# Exploring a minibinder against an Ead/Ea22-like protein

The surface that the binder covers is a patch of helices and loops, mixing aromatic and charged side chains, on an Ead/Ea22-like family protein from Emdodecavirus. All structures and outcomes here are computed rather than measured.

Target sequence: MYSVDERTELLEIIVNQHKDAYGFKPRGEAYVRLTKLSLIELRKEAEYLQAAVERAISDDEEREARAVAKFEQLVAETIELGAGNRETAIRWIIQGEGEDDLEFLEYKFGIPYGYLKKAA

Starting binder, 64 residues: PPRRNRYYNLEDLRRELVERTGGDPYWVDVIDRVLQEIYESADDDYEEYDADNVLAYVQRLAAQ

Co-folded model of the target and the binder:
């Protein structure tokens, strides 16, 4: 069995965690600093970064949920303004944006992929 | 246009981070160090940066 040094494995994990949590891989001086850490310090870094990855995911989910709530409030307001029902209100909102790419509109509103297709 | 939490251009990202931290010279110094790290990490992979995620890293460095 070929063993992979735990140190090497942790460094690879940490590099990927760094990208998942912060959006970029550590390189240059930042990477060199990681290579100088003890095995105990590397384990602690991986634990910290795992929590940072989970926080980034949770923040993104919370942001998406708020965007959905804001969009649904716009739908309700549009119904009251005269659209009369959800389907018509969503059609009016889409038309008002002047964009026929629903995936781009979902991105612009911050709502989940496929949300406007399902709501139609 | 894309949602303003995502930034492709590092100058635009810098402006946003400086604004979110109130322009405090200490925070600006940490932000500039982080942007240098991002610049040095850049390769042929094109990525948009999430301002909240980068700010979390800025805040971590400031706490050290």
């Amino acid at each position: 069995m070929y063993s992979v040094d735990e140190r090497t494995e942790l460094l690879e994990i940490i590099v990927n965690q760094h990208k998942d949590a912060y959006g970029f891989k550590p390189r240059g001086e930042a990477y060199v600093r990681l290579t100088k850490l003890s095995l105990i310090e590397l384990r602690k870094e991986a634990e910290y970064l795992q929590a940072a990855v989970e926080r980034a995911i949770s923040d993104d989910e919370e942001r998406e949920a708020r965007a959905v709530a804001k969009f649904e409030q716009l739908v309700a307001e549009t119904i009251e303004l005269g659209a009369g029902n959800r389907e018509t209100a969503i059609r009016w909102i889409i038309q008002g944006e002047g964009e026929d790419d629903l995936e781009f509109l979902e991105y612009k509103f911050g709502i989940p992929y496929g949300y406007l297709k399902k709501a139609a | 246009p894309p949602r303003r939490n995502r930034y492709y251009n590092l100058e635009d990202l810098r402006r946003e981070l400086v604004e979110r931290t109130g322009g405090d010279p200490y925070w600006v110094d940490v932000i500039d160090r982080v942007l240098q790290e991002i610049y040095e990490s850049a390769d042929d992979d094109y990525e948009e940066y999430d301002a909240d995620n980068v700010l979390a890293y800025v805040q971590r460095l400031a706490a050290q």

Each mutant is built on and compared with the baseline, the best design so far, which changes only when a mutant beats it. Target residues are labelled as such; all others are the binder's.

## Mutant 1

Problem: Ser41 rests against target Arg27 with a backbone hydrogen bond, and Asp52 forms a salt bridge with target Arg63. Do p.Ser41Ala and p.Asp52Thr reduce the binder's hold?

Solution: No, the predicted hold becomes firmer, making this the baseline. Ala41 touches target Phe24 and Arg27, while Thr52 hydrogen-bonds to target Arg63. Alanine may suit the aromatic neighbour, but neither substitution can be credited alone.

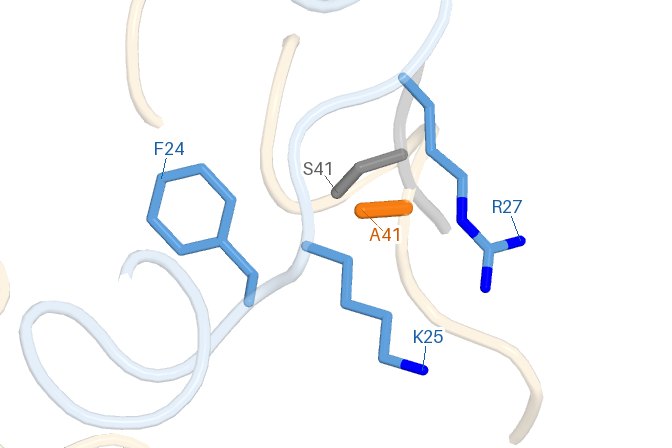
p.Ser41Ala beside target Phe24, Lys25 and Arg27, with the old side chain gray, the new one orange and target residues blue, as in all close-ups. In every panel, a dashed line is a polar contact in that particular model; the text follows the consensus of the predictions, so the two can differ.

## Mutant 2

Problem: Glu37, in helix 2, grazes target Phe24 and Ala30. Assume p.Glu37Asn were introduced. Would binding drop?

Solution: Yes, it is predicted to drop. Asn37 meets target Phe24, Pro26 and Arg27 and hydrogen-bonds to that loop's backbone. Contacts lost elsewhere, including Ala41 with target Phe24, may outweigh these gains.

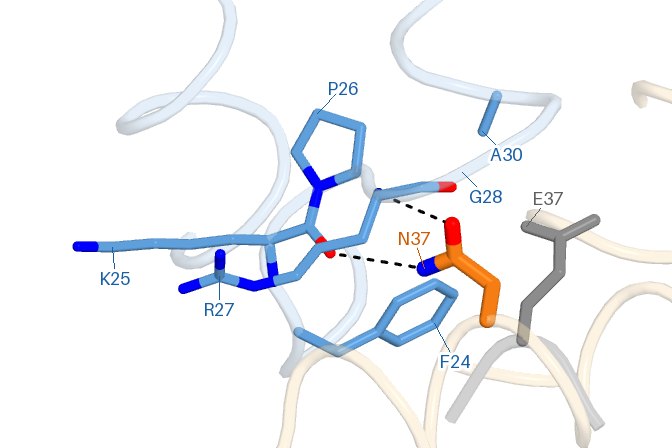
p.Glu37Asn beside the target stretch from Phe24 to Ala30.

## Mutant 3

Problem: Loop residue Asn5 touches target Arg63, and Tyr57 in helix 3 lies against target His18, Tyr22 and Phe24. True or false: p.Asn5Trp with p.Tyr57Leu weakens binding.

Solution: True, predicted binding is far weaker, and the model cannot place the binder reliably. Losing a broad ring among aromatic neighbours is a plausible cause, though tryptophan could also contribute.

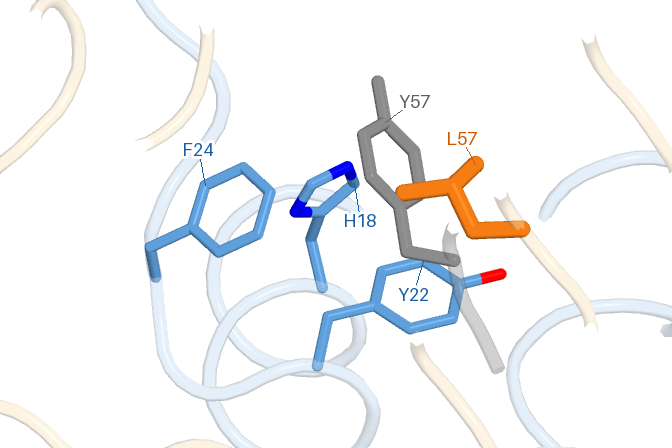
p.Tyr57Leu with target His18, Tyr22 and Phe24.

## Mutant 4

Problem: Binder Ala56, in helix 3, just brushes target Tyr22. Is the effect of p.Ala56Leu on affinity positive, negative or null?

Solution: Negative, in the prediction. Leu56 reaches target Arg55, while Asn5 and Thr52 both lose target Arg63. The extra bulk may disturb how the helix sits.

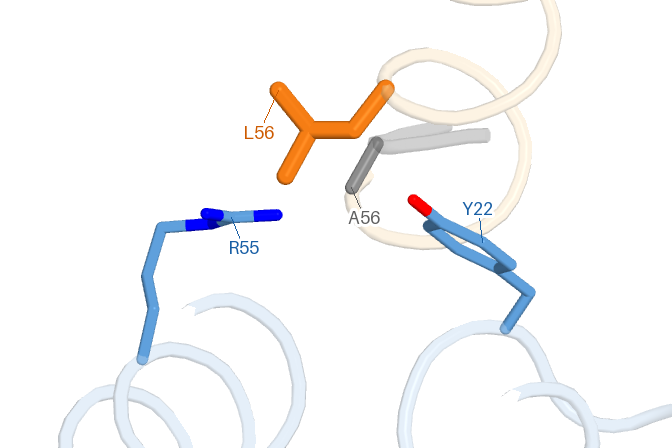
p.Ala56Leu near target Tyr22 and Arg55.

## Mutant 5

Problem: Asn53, in helix 3, leans on target Tyr22. I'm worried p.Asn53Ala might wreck binding. Should I be?

Solution: Yes, binding is predicted to worsen. Ala53 still touches target Tyr22, but Ala41 loses target Phe24. A methyl group probably fills this space less well.

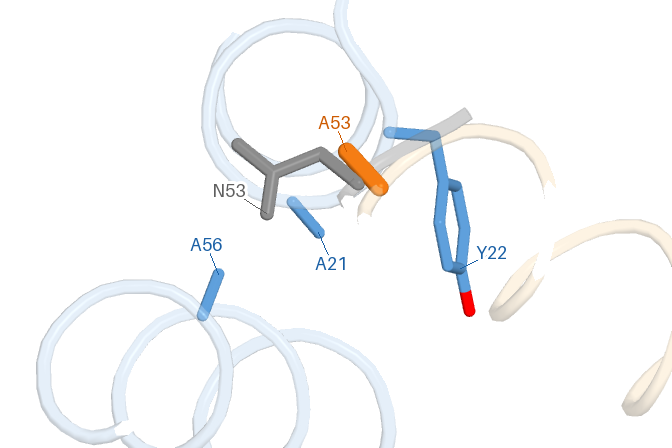
p.Asn53Ala with target Ala21, Tyr22 and Ala56.

## Mutant 6

Problem: Asn5 touches target Arg63, while Trp27 in helix 2 has no consistent partner on the target. May I ask whether p.Asn5Arg and p.Trp27Tyr loosen the hold?

Solution: Yes, the modelled hold is reduced. The binder shifts, neither new residue finds a lasting contact, and Pro2 leaves target Phe109. Either substitution could be responsible.

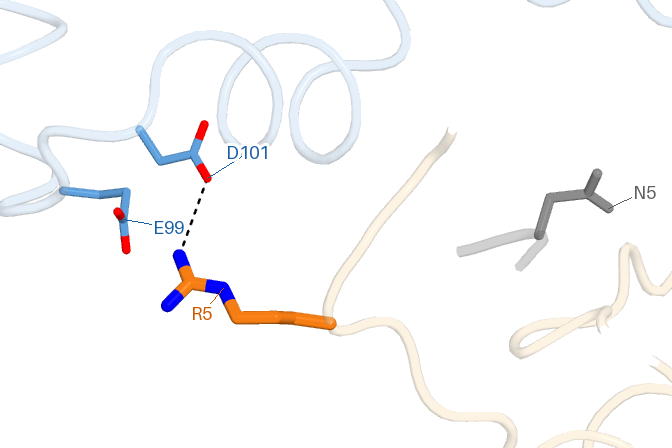
p.Asn5Arg near target Glu99 and Asp101, with the old binder overlaid on the new pose.

## Mutant 7

Problem: Arg60, in helix 3, forms a salt bridge with target Glu45 and lies against target Tyr48. Assume p.Arg60Met were introduced. Would binding drop?

Solution: Yes, it is predicted to drop sharply, and the binder's placement becomes uncertain. Methionine is long and flexible but uncharged, suggesting that the salt bridge matters.

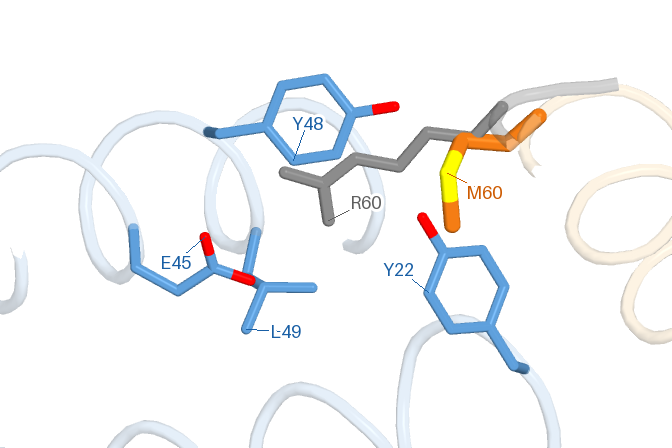
p.Arg60Met with target Tyr22, Glu45, Tyr48 and Leu49.

## Mutant 8

Problem: Asn5 sits against target Arg63. True or false: with p.Asn5Leu, the binder no longer binds as well as the baseline.

Solution: True, it is predicted to bind less well. Leu5 contacts target Tyr107 instead, and Pro2 loses target Phe109. Replacing the small polar residue may rearrange this loop unfavorably.

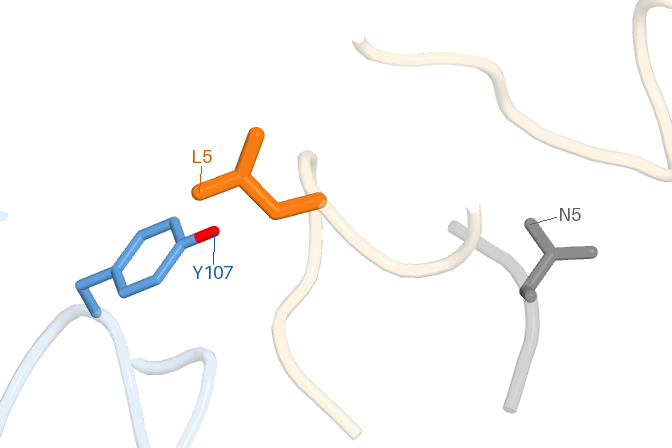
p.Asn5Leu near target Tyr107, with the old binder overlaid on the new pose.

## Mutant 9

Problem: Arg60 engages target Glu45 and Tyr48. Is the effect of p.Arg60Ile positive, negative or null?

Solution: Strongly negative for predicted affinity, with no dependable binding arrangement. Branched, nonpolar isoleucine cannot pair with glutamate, which probably explains the loss.

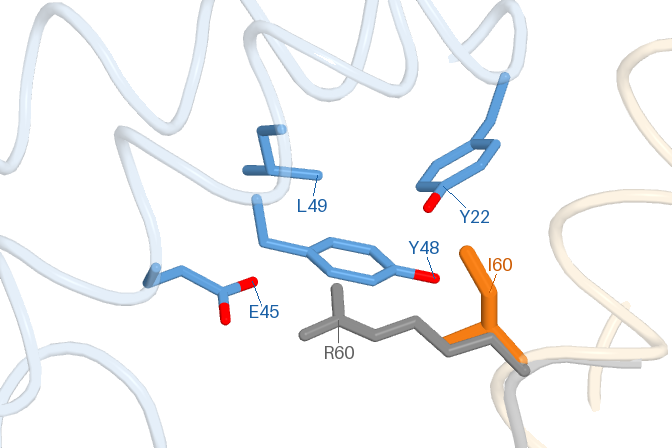
p.Arg60Ile overlaid on the earlier design's pose, with target Tyr22, Glu45, Tyr48 and Leu49.

## Mutant 10

Problem: Val34 in helix 2 skims target Phe24, and loop residue Asp43 forms a salt bridge with target Arg27. Should I worry about p.Val34Ala with p.Asp43Trp?

Solution: No, predicted binding is about the same, so the baseline stays. Ala34 makes no regular contact, Trp43 lies against target Arg27, and Glu37 gains a salt bridge with target Arg33. These new interactions may offset the losses.

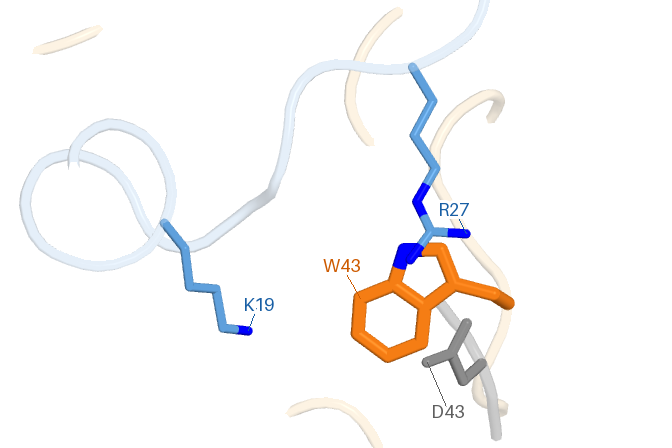
p.Asp43Trp with target Lys19 and Arg27.

## Mutant 11

Problem: Ile38 in helix 2 touches target Phe24, and Arg60 meets target Glu45 and Tyr48. If you don't mind my asking, do p.Ile38Val and p.Arg60His reduce the hold?

Solution: Yes, the predicted hold is greatly reduced. Val38 keeps target Phe24, and His60 hydrogen-bonds to target Glu45 and Tyr48. Shorter, mostly neutral histidine makes no salt bridge and is the likelier cause, given the earlier results at this position.

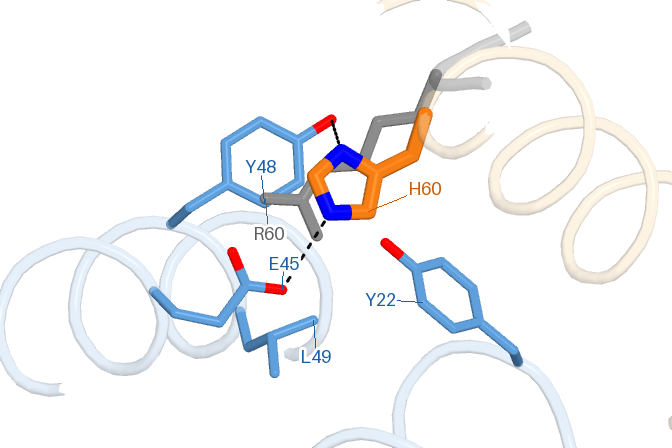
p.Arg60His with target Tyr22, Glu45, Tyr48 and Leu49.

## Mutant 12

Problem: Ala41 nestles against target Phe24 and Arg27, while Arg60 engages target Glu45 and Tyr48. Assume p.Ala41Tyr and p.Arg60Tyr were introduced. Would binding drop?

Solution: Yes, a steep drop is predicted, and no trustworthy arrangement emerges. Losing arginine's charge may suffice, although a ring at position 41 could also crowd the target.

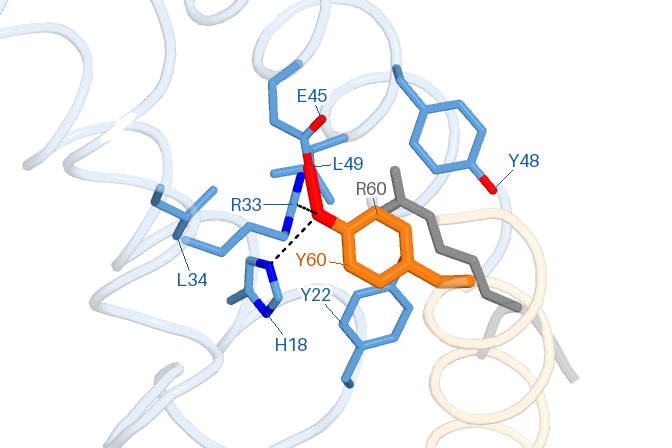
p.Arg60Tyr among target residues including Tyr22, Glu45 and Tyr48.

## Mutant 13

Problem: Asn53 rests on target Tyr22. True or false: p.Asn53Arg leaves the binder binding less well.

Solution: False; it is predicted to bind better and becomes the baseline. Arg53 lies along target Ala21, Tyr22, Gly23 and Ala56, hydrogen-bonds to the backbone of target Asp20 and forms a salt bridge with target Asp60. Its long stem and charged tip seem to outweigh losses elsewhere, including Asp50's salt bridge with target Arg63.

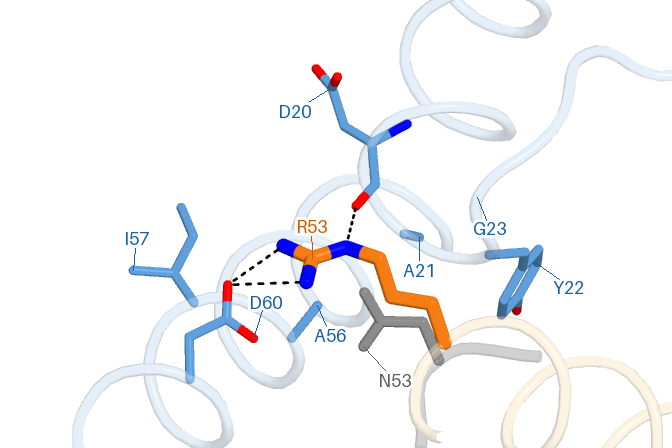
p.Asn53Arg with target Asp20 to Gly23, Ala56 and Asp60.

## Mutant 14

Problem: Ile38 contacts target Phe24. Is the effect of p.Ile38Val alone positive, negative or null?

Solution: Positive for predicted affinity, so it joins the baseline. Val38 keeps target Phe24, which Glu37 and Ala41 now also touch, and Glu48 regains a hydrogen bond to target Tyr107. Trimming one carbon may let helix 2 settle closer. This also points further to histidine as the cause in mutant 11, though the baseline differs.

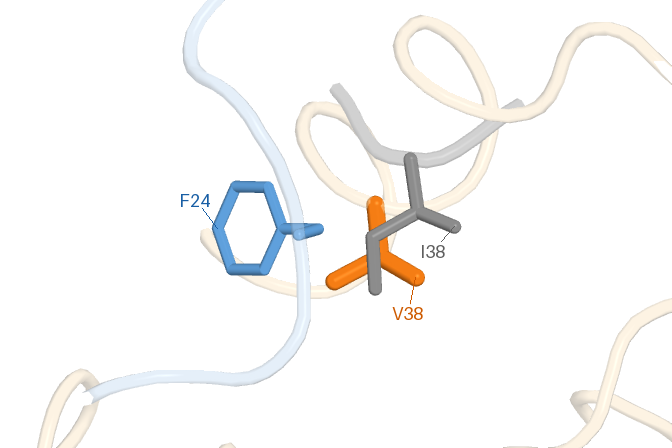
p.Ile38Val against target Phe24.

## Mutant 15

Problem: Glu40 grazes target Arg27. Ala41 touches target Phe24 and Arg27, with a backbone hydrogen bond to the latter. Might p.Glu40Trp and p.Ala41Leu harm binding?

Solution: Yes, binding is predicted to worsen. Trp40 hardly reaches target Arg27, and Leu41 keeps only target Phe24. Leucine may be too large for this close approach, though its effect is not isolated.

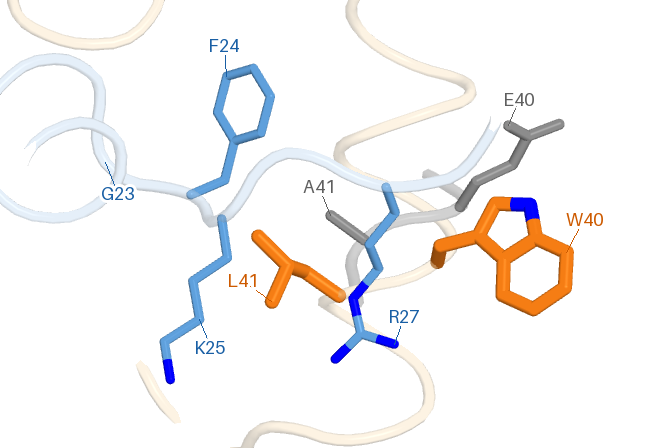
p.Ala41Leu and p.Glu40Trp beside target Gly23, Phe24, Lys25 and Arg27.

## Mutant 16

Problem: Arg60 now hydrogen-bonds to target Tyr22, besides engaging target Glu45 and Tyr48. May I ask whether p.Arg60Asp reduces the hold?

Solution: Yes, the computed hold is far weaker. Binder Asp60 keeps target Tyr22 and pairs with target Arg55, but loses target Glu45 and Tyr48. The new salt bridge apparently cannot replace the old one.

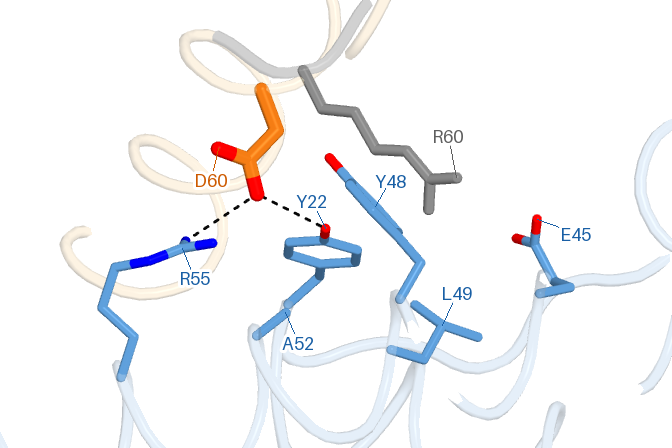
p.Arg60Asp with target Tyr22, Glu45, Tyr48 and Arg55.

## Mutant 17

Problem: Arg53 spans target Asp20 to Gly23, Ala56 and Asp60, while Tyr57 covers target His18, Tyr22 and Phe24. Assume p.Arg53Asn and p.Tyr57Leu were introduced. Would binding drop?

Solution: Yes, it is predicted to fall a long way. The binder shifts, Asn53 lacks the salt bridge to target Asp60, and Leu57 misses target His18. Undoing an earlier gain probably contributes, but both mutants containing Leu57 fare very poorly, suggesting that the ring matters too.

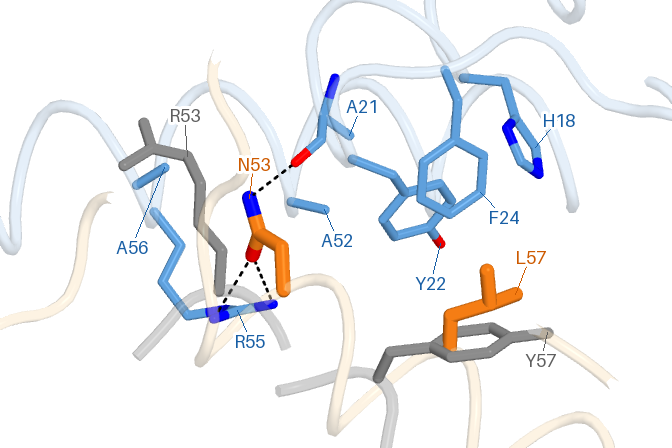
p.Arg53Asn and p.Tyr57Leu with target His18, Ala21, Tyr22, Phe24 and Arg55.

## Mutant 18

Problem: Asp43 forms a salt bridge with target Arg27. True or false: p.Asp43Asn weakens binding.

Solution: False; it is predicted to bind about as well, and the baseline stays. Asn43 only brushes target Arg27. As mutant 10 also suggests, this salt bridge seems dispensable.

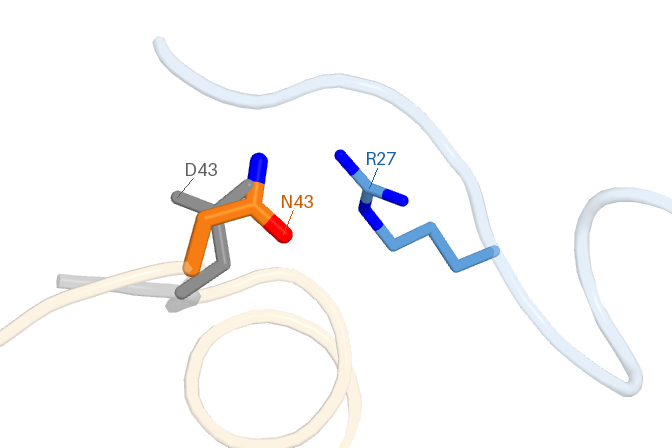
p.Asp43Asn beside target Arg27.

## Mutant 19

Problem: Arg60 contacts target Tyr22, Glu45 and Tyr48. Is the effect of p.Arg60Glu positive, negative or null?

Solution: Strongly negative, as modelled. Glu60 touches both target tyrosines and hydrogen-bonds to target Tyr48, but the salt bridge is gone. Its charge probably repels target Glu45.

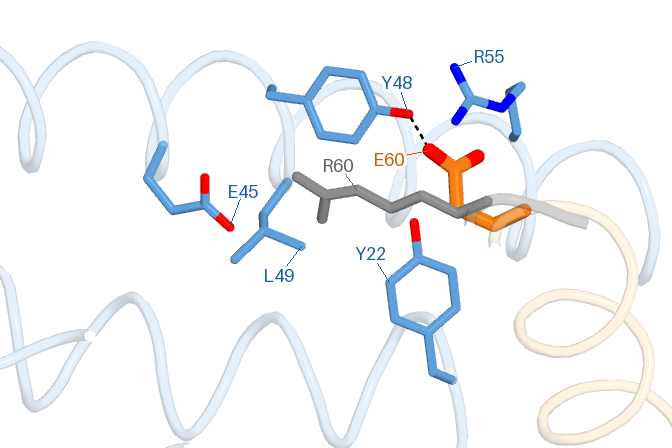
p.Arg60Glu with target Tyr22, Glu45, Tyr48 and Arg55.

## What this target wants from a binder

The best design is mutant 14, carrying p.Ile38Val, p.Ser41Ala, p.Asp52Thr and p.Asn53Arg. It is predicted to bind far better than the start, with a confidently modelled interface.

Final sequence: PPRRNRYYNLEDLRRELVERTGGDPYWVDVIDRVLQEVYEAADDDYEEYDATRVLAYVQRLAAQ

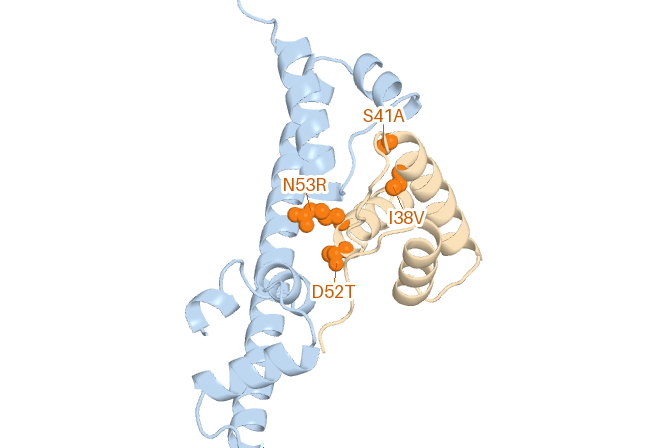
The final complex, with the target pale blue, the binder pale orange and side chains that differ from the start as orange spheres.

The predictions favor two arginines on helix 3. Arg60 pairs with target Glu45 beside target Tyr22 and Tyr48, and every mutant replacing it fares far worse. Arg53 runs along the target's surface to reach its Asp60. Between them, the predictions favor small Ala56 and, less certainly, aromatic Tyr57 against target His18, Tyr22 and Phe24.

On helix 2, they favor compact nonpolar side chains at target Phe24: Val38 and probably Ala41. Near target Arg63 they favor polar Asn5 and Thr52, although the benefits of Thr52 and Ala41 are never separated. Position 43 appears tolerant.

They disfavor neutral or acidic residues at 60, alanine at 53, asparagine at 37, and extra bulk at 5, 56 and probably 41. A new contact is no guarantee of better predicted binding, so check what each substitution displaces.